# Side chain by side chain: a nanobody against a bacterial HEAT repeat protein

The starting design was a 119-residue nanobody, modelled against the helices, strands and loops of a bacterial HEAT repeat domain-containing protein. All structures and binding effects here are model predictions, and experiments might show something different.

Target sequence, possibly one domain of the protein: MKTTLSAALICLFLSTPAMSRPLDPAPLDASQFNLGLVGFAGEISPAERHLEAMLRRPEANAVLLSVIDDPRRSPVAKLYALCGLKRMGSGGYEAALVKLRGFEGQVSVMLGDQMFQEDIREAADRIENLECSEGG

Starting nanobody: QVQLVESGGGMVQPGGSLRLSCAASGFSVSDYGMSWVRRAPGKGPEWVSYITKRSSMQLYADSVKGRFTISRDNAKNTLYLQMNSLKPEDTALYYCARGWFSKSMRKYWGQGTQVTVSS

This is the structural model for those sequences.
Amino acid sequence: MKTTLSAALICLFLSTPAMSRPLDPAPLDASQFNLGLVGFAGEISPAERHLEAMLRRPEANAVLLSVIDDPRRSPVAKLYALCGLKRMGSGGYEAALVKLRGFEGQVSVMLGDQMFQEDIREAADRIENLECSEGG
Amino acid sequence: QVQLVESGGGMVQPGGSLRLSCAASGFSVSDYGMSWVRRAPGKGPEWVSYITKRSSMQLYADSVKGRFTISRDNAKNTLYLQMNSLKPEDTALYYCARGWFSKSMRKYWGQGTQVTVSS
């Protein structure tokens, strides 16, 4: 009888460590900002796929807002974060959009099978107007 | 309610010019990036040109660069494609679309206008 009590305490102890993986935004720091099907095979980019996985987690909103404000994150990651905030209907989306519209610089994008440089503010406008809608 | 109507296609000899128009209704073209896409006989859709929302950039496929010019007239709510030095391989059904080109074709809204380049 004494050993079963010790086993129960061991199980509770083993179940208390935080074994869930922290939600990691680093894969959003891709070399290109691509939405939808790209390339010859017509596949969603790894960064967009990672974003979709993040959006299934309850902590997504806070993590994506932190990406917007983190000076160590690339403009590409910030654009993916803005997209995620829009898809989830985040109350922080409008403030994030204003911040990205204040950025100067360009990001690499794929259109057809060609790579271009796009102004960050133009990419943010694409997100606001048509891209990253909930459900599509 | 969103509608795009392409026009200005026709038959032209090699080396000729055409200007395509895309009349938009149900939205303002000044609020969006806009695309031209074409579909040649027996081929899938091919992106041709894109103009950004702010008109800060006009992008072209390599096959048309230097010959085609995308523009918009916000007062007329109309998108244009000026096509110069036309070649037989430019023969296609030309569509305008609101937004960025995607192979999923969800950005296509018009019915297209036919351009035929032949002698």

Residues are numbered sequentially along each chain, not by an antibody scheme. The nanobody's CDR2 loop gathered around Glu122 on a target helix, hydrogen bonding to it through Thr52, Ser56 and the backbone, while its Lys53 and Arg54 formed salt bridges with target Asp125. Binder residues Trp47, Tyr50, Leu59, Trp100 and Phe101 covered a hydrophobic patch around Leu111 and Phe116 on the target's strands. CDR1 rested against target Asn129 and Leu130, and framework Asp62 hydrogen bonded to target Gln114.

Each candidate was made from the best design so far, the incumbent, and compared with it.

## Phenylalanine in place of Trp100

Phenylalanine in place of Trp100, in CDR3, was predicted to boost binding and was carried forward. Tryptophan had lain against target Val109, Leu111, Glu118 and Arg126. The smaller ring kept all but Glu118, and binder Leu59 now reached Leu111 too. Less bulk may have let the hydrophobic surfaces settle together.

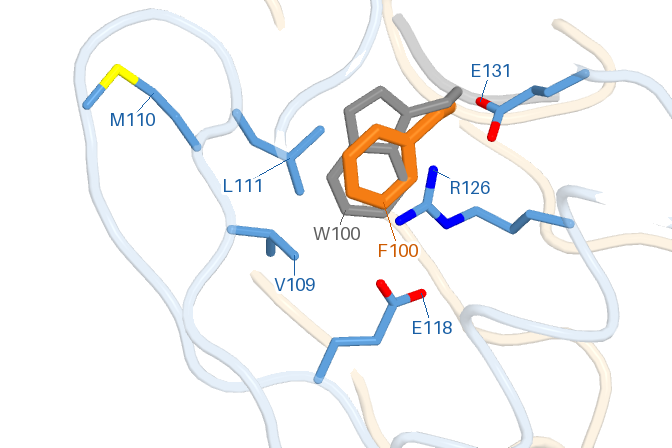
Phenylalanine (orange) in place of Trp100 (gray), with target residues including Val109, Leu111, Glu118 and Arg126 in blue. Only one of the repeated predictions is pictured each time, with dashes for its possible hydrogen bonds; the text follows the consensus of the predictions, so the two can differ.

## Glutamine in place of Met57

With glutamine in place of Met57 in CDR2, the candidate outperformed the incumbent in silico and replaced it. Methionine had simply leaned on target Gln117 and Glu118. Glutamine stayed against Glu118 and added hydrogen bonds to the backbone of Gln117 and Asp119. An amide can both donate and accept hydrogen bonds, which probably suited this exposed stretch of strand.

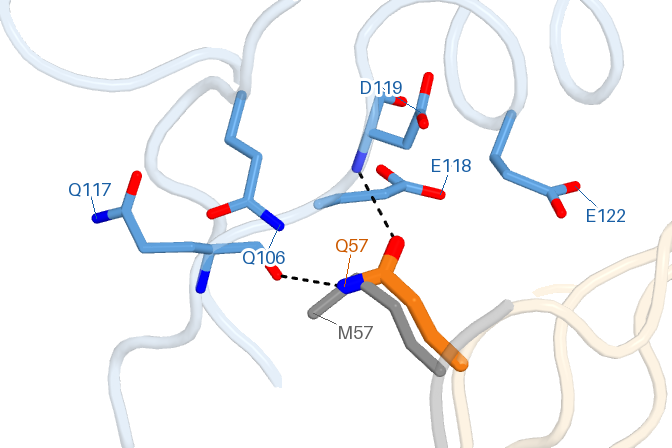
Glutamine in place of Met57, near target Gln117, Glu118 and Asp119.

## Serine, phenylalanine and valine in place of Lys53, Leu59 and Phe100

A candidate with serine in place of Lys53, phenylalanine in place of Leu59 and valine in place of Phe100 was expected to be a stronger binder. It became the incumbent, with all three mutations joining Gln57.

In CDR2, position 53 gave up its salt bridge to target Asp125, but also stopped holding a positive charge near target Arg101 and gained a side-chain hydrogen bond to Glu122. Phe59 covered target Leu111 and Phe116, as leucine had, and extended to Gln117 and Glu118. In CDR3, Val100 let go of target Val109, while framework Trp47 picked up target Gly112. This comparison alone could not assign the credit.

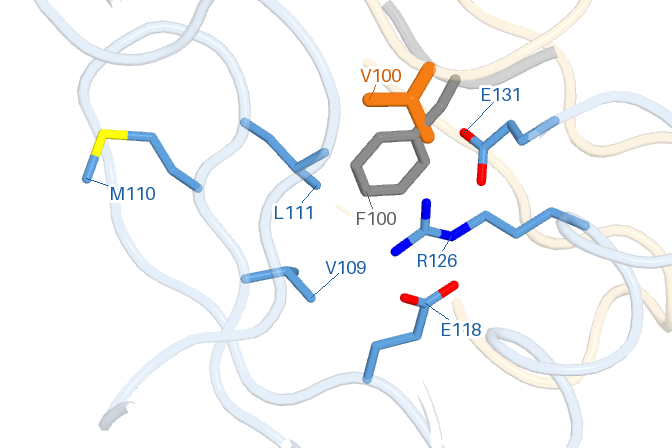
Valine in place of Phe100, near target Val109, Leu111 and Arg126.

## Glycine in place of Ser56

Glycine in place of Ser56 was predicted to diminish binding sharply. CDR2 lost the serine's hydrogen bond to target Glu122, although neighbouring Ser55 began bonding to that glutamate. Binder Gln57 also slipped off target Glu118, and binder Arg98 off Leu130. Besides removing a hydroxyl, glycine may have loosened the loop.

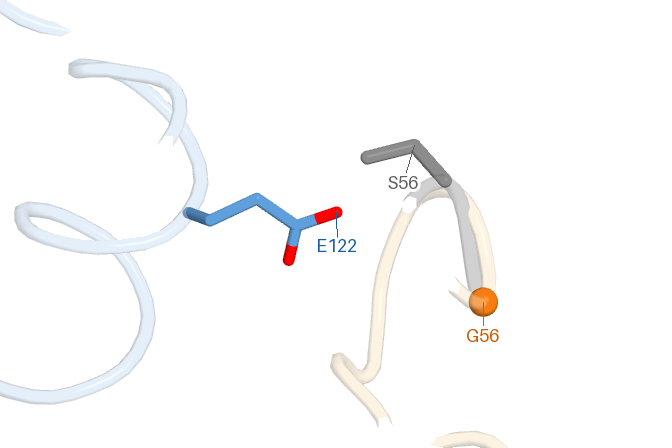
Glycine in place of Ser56, beside target Glu122.

## Phenylalanine in place of Val100

Putting phenylalanine back in place of Val100 left predicted binding about the same, so valine stayed. The ring regained target Val109, while binder Trp47 lost touch with Gly112. Since either residue served here, the earlier triple mutation probably owed its gain to Ser53, Phe59 or both.

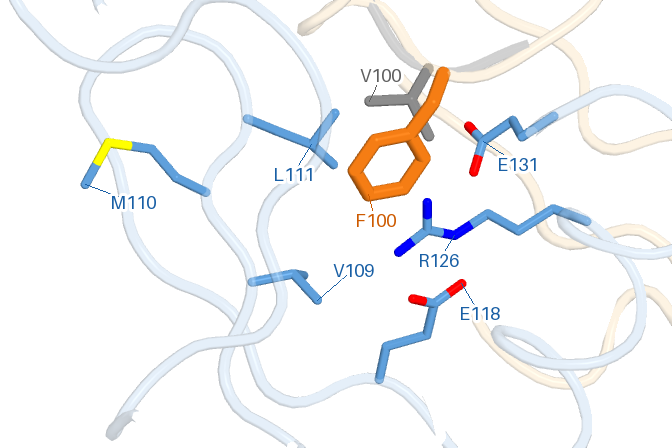
Phenylalanine in place of Val100, near target Val109, Leu111 and Arg126.

## Asparagine in place of Asp31

The candidate with asparagine in place of Asp31 ran level with the incumbent in silico and was not kept. This CDR1 position hydrogen bonded to target Asn129 through its backbone before and after, so the negative charge seemed to contribute little.

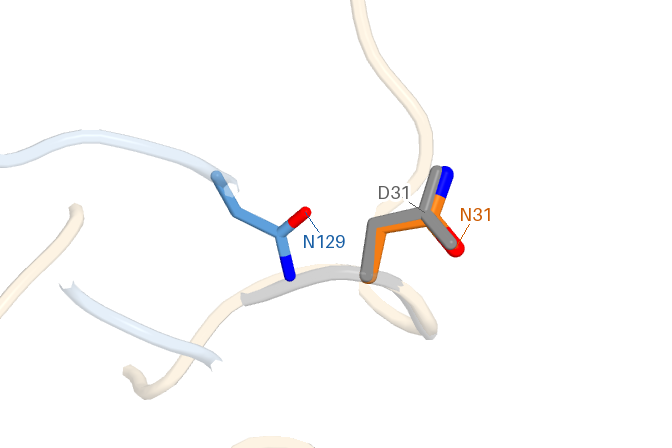
Asparagine in place of Asp31, beside target Asn129.

## Lysine, alanine and glycine in place of Ser55, Arg98 and Ser102

Together, lysine in place of Ser55, alanine in place of Arg98 and glycine in place of Ser102 were expected to make a much weaker binder. Position 55 in CDR2 only grazed target Glu122 with either side chain. In CDR3, alanine gave up most of arginine's contact with target Leu130, and glycine lost a faint contact with Leu37. Lost packing or a floppier loop could have been responsible, but the effects were not separated.

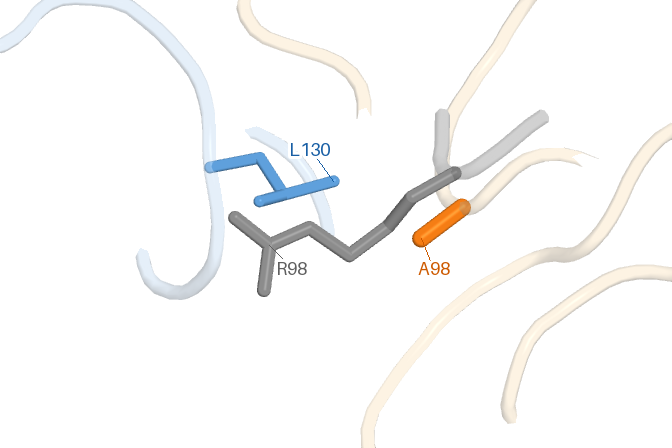
Alanine in place of Arg98, beside target Leu130.

## Leucine, tyrosine and phenylalanine in place of Tyr32, Phe59 and Lys103

With leucine in place of Tyr32, tyrosine in place of Phe59 and phenylalanine in place of Lys103, the candidate underperformed by a wide margin in silico. Leu32 in CDR1 hardly reached target Asn129 and Leu130, where the aromatic ring had rested. Tyr59 kept target Phe116 and hydrogen bonded to the Gln117 backbone, but left Leu111 and Glu118. In CDR3, Phe103 traded a hydrogen bond to the backbone of target Phe40 for contacts with Leu37 and Gly42.

Elsewhere, binder Thr52 and Ser56 lost their hydrogen bonds to target Glu122, and Gln57 its bond to Gln117. The new contacts apparently could not make up for a disturbed CDR2.

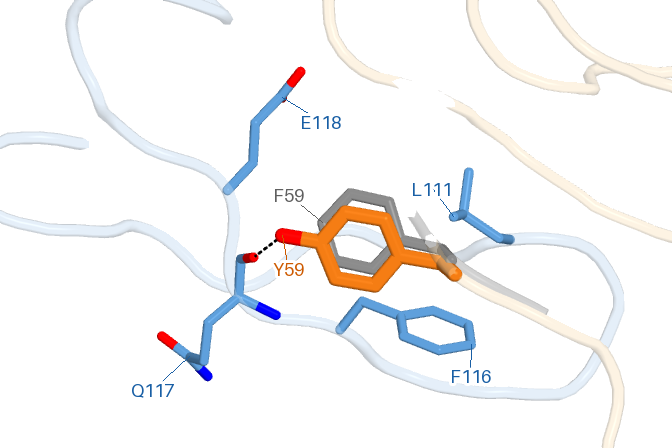
Tyrosine in place of Phe59, near target Leu111, Phe116, Gln117 and Glu118.

## Alanine in place of Thr52

Predicted binding fell steeply with alanine in place of Thr52. Alanine still touched target Glu122 but had no hydroxyl to offer its carboxylate. Binder Ser56 lost its own bond to Glu122, and Gln57 came away from target Glu118, suggesting that threonine helped hold the rest of CDR2 in position.

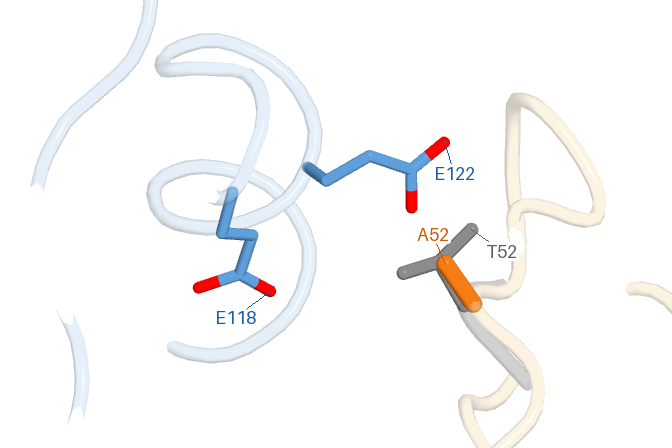
Alanine in place of Thr52, near target Glu118 and Glu122.

## Lysine in place of Asp31

Lysine in place of Asp31 made no appreciable difference in silico, and the incumbent stood. The backbone hydrogen bond to target Asn129 survived the charge reversal, as might be expected of a contact that did not use the side chain.

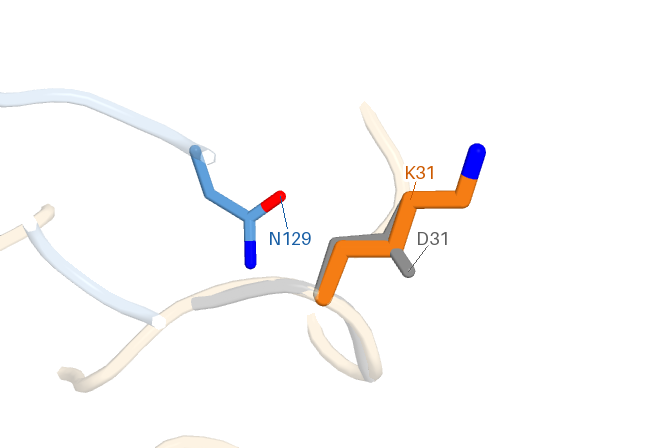
Lysine in place of Asp31, beside target Asn129.

## Serine, leucine and asparagine in place of Arg54, Phe59 and Met105

Combining serine in place of Arg54, leucine in place of Phe59 and asparagine in place of Met105 was predicted to diminish binding greatly. The candidate could not be placed reliably on the target, so its contacts were unknown. In the incumbent, Arg54 had formed a salt bridge with target Asp125, despite lying near the target's Arg101 and Arg121, and Phe59 had spread across the strands. Met105 in CDR3 had no stable contact, which made the CDR2 mutations the likelier causes.

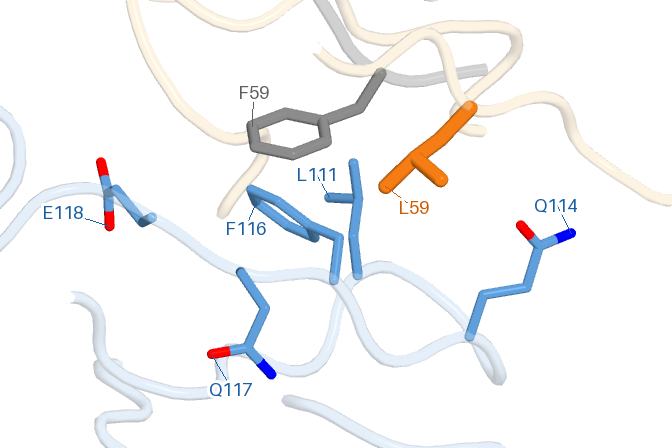
Leucine in place of Phe59, near target Leu111, Phe116, Gln117 and Glu118.

## Isoleucine in place of Gln57

Isoleucine in place of Gln57 was expected to give a far weaker binder. No trustworthy arrangement of the complex emerged. A branched hydrocarbon cannot reproduce glutamine's hydrogen bonds to the backbone of target Gln117 and Asp119, a plausible explanation that also fitted glutamine's earlier advantage over methionine.

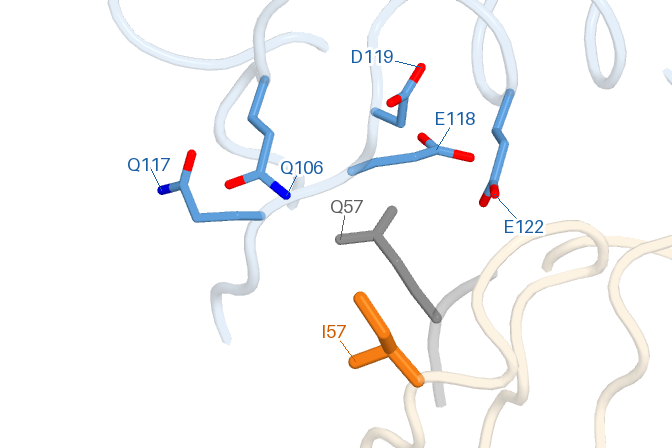
Isoleucine in place of Gln57, near target Gln117, Glu118 and Asp119.

## Methionine, lysine and glycine in place of Gln57, Arg98 and Ser104

The candidate carrying methionine in place of Gln57, lysine in place of Arg98 and glycine in place of Ser104 heavily underperformed in silico. Its position on the target was uncertain. The mutations removed the amide that had bonded to the target strand and altered the side chain resting on target Leu130; Ser104 had made no lasting contact. Methionine had been accommodated in the starting design, so the CDR3 mutations may have added to the loss.

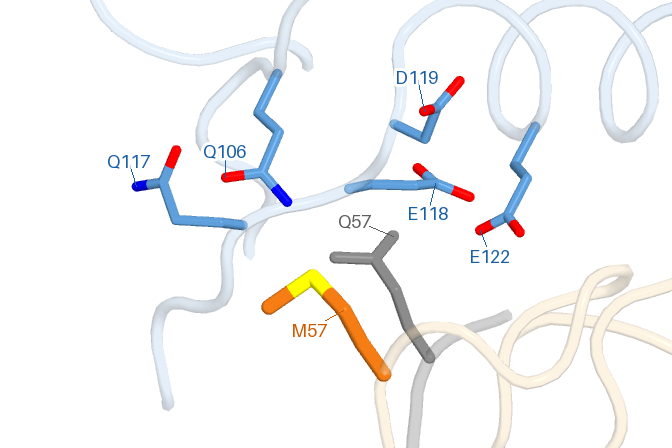
Methionine in place of Gln57, near target Gln117, Glu118 and Asp119.

## Valine in place of Thr52

Valine in place of Thr52 was predicted to weaken binding severely, and the modelled complex was too uncertain to interpret. Valine has nearly threonine's shape, with a methyl where the hydroxyl would be. Taken with the alanine result, this pointed to the hydrogen bond with target Glu122 as the feature that mattered.

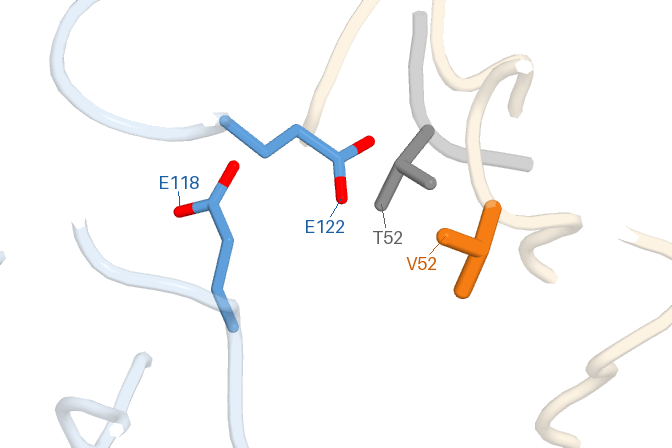
Valine in place of Thr52, near target Glu118 and Glu122.

## Threonine in place of Asp31

With threonine in place of Asp31, expected binding was essentially unchanged, and aspartate remained. The binder's backbone again held target Asn129, apparently untroubled by a branched side chain.

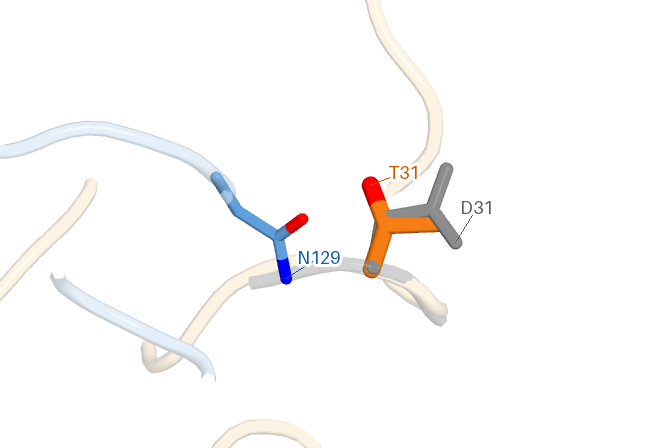
Threonine in place of Asp31, beside target Asn129.

## Phenylalanine in place of Lys103

On its own, phenylalanine in place of Lys103 roughly matched the incumbent in silico and was not adopted. Lysine's hydrogen bond to the backbone of target Phe40 disappeared, and the ring found no consistent partner. That bond therefore looked dispensable, and the earlier triple mutation containing Phe103 more likely suffered from Leu32, Tyr59 or the combination.

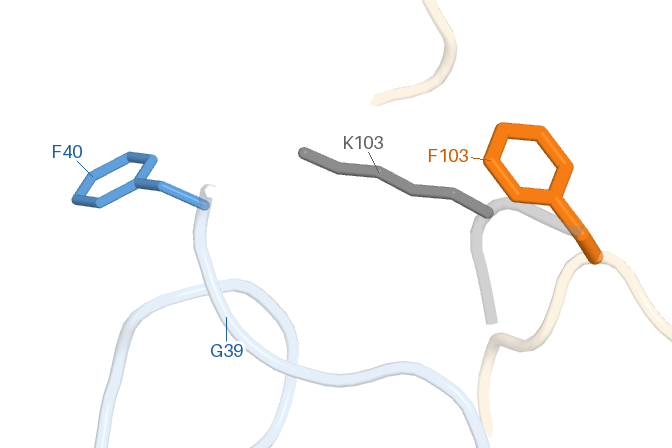
Phenylalanine in place of Lys103, near target Gly39 and Phe40.

## Aspartate in place of Ser102

Aspartate in place of Ser102 was predicted to be about neutral, so serine stayed. Where serine had only brushed target Leu37, aspartate lay against it and hydrogen bonded to its backbone. The contacts did not explain why this brought no benefit.

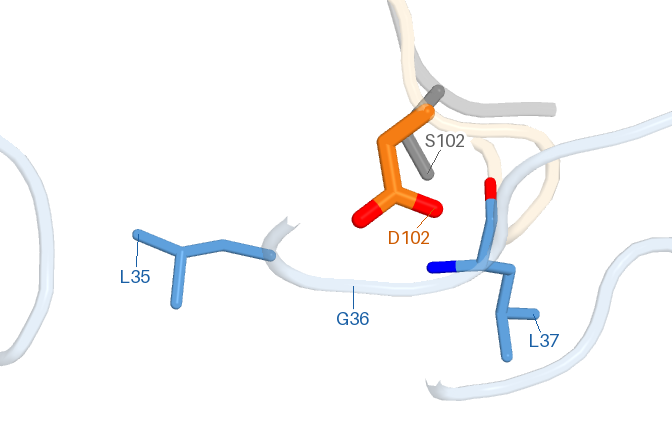
Aspartate in place of Ser102, near target Leu35, Gly36 and Leu37.

## Serine, asparagine and aspartate in place of Asp31, Ser53 and Phe59

Serine in place of Asp31, asparagine in place of Ser53 and aspartate in place of Phe59 gave a candidate expected to be a much weaker binder. It had no dependable modelled placement. Aspartate at 59 would bring a negative charge to hydrophobic Leu111 and Phe116 and acidic Glu118 on the target, a likely mismatch. Asparagine might also have upset the bonding of position 53 to target Glu122, whereas position 31 had tolerated other mutations.

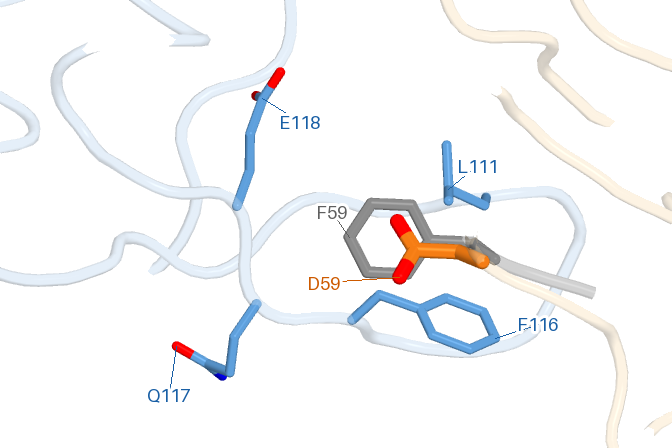
Aspartate in place of Phe59, near target Leu111, Phe116, Gln117 and Glu118.

## The design with Ser53, Gln57, Phe59 and Val100

The best design of the series was the third candidate, which far outperformed the start in silico and had a confidently predicted interface. It carried serine in place of Lys53, glutamine in place of Met57, phenylalanine in place of Leu59 and valine in place of Trp100.

Final nanobody: QVQLVESGGGMVQPGGSLRLSCAASGFSVSDYGMSWVRRAPGKGPEWVSYITSRSSQQFYADSVKGRFTISRDNAKNTLYLQMNSLKPEDTALYYCARGVFSKSMRKYWGQGTQVTVSS

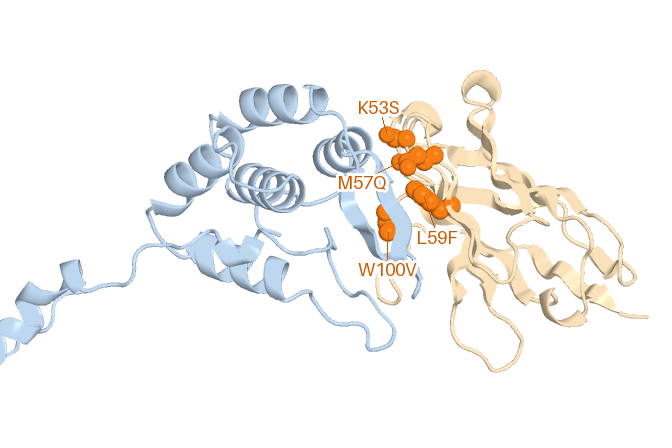
The whole final complex, with the target in pale blue, the binder in pale orange and the side chains that differ from the start as orange spheres.

## What this target wants from a binder

The predictions favored a CDR2 that surrounded target Glu122 with small hydroxyl side chains. The evidence was clearest for Thr52 and Ser56, with Ser53 joining the same network and Arg54 pairing with target Asp125. Along the target's strands, they favored glutamine at binder position 57 to bond with the backbone. Phenylalanine at 59, alongside Trp47, appeared to suit the target's Leu111 and Phe116 patch, although position 59 was never changed alone.

At binder position 100, a moderately sized hydrophobic residue was enough: phenylalanine outperformed tryptophan in silico, and valine did about as well as phenylalanine. Positions 31, 102 and 103 tolerated the single mutations tried without gaining from them.

The clearest things to avoid, by these predictions, were removing the hydroxyl at 52 or 56 and putting a hydrophobic side chain at 57. Combined mutations also suggested caution about a polar or charged group at 59, about losing Arg54, and about shrinking binder Tyr32 or Arg98 where they met target Leu130.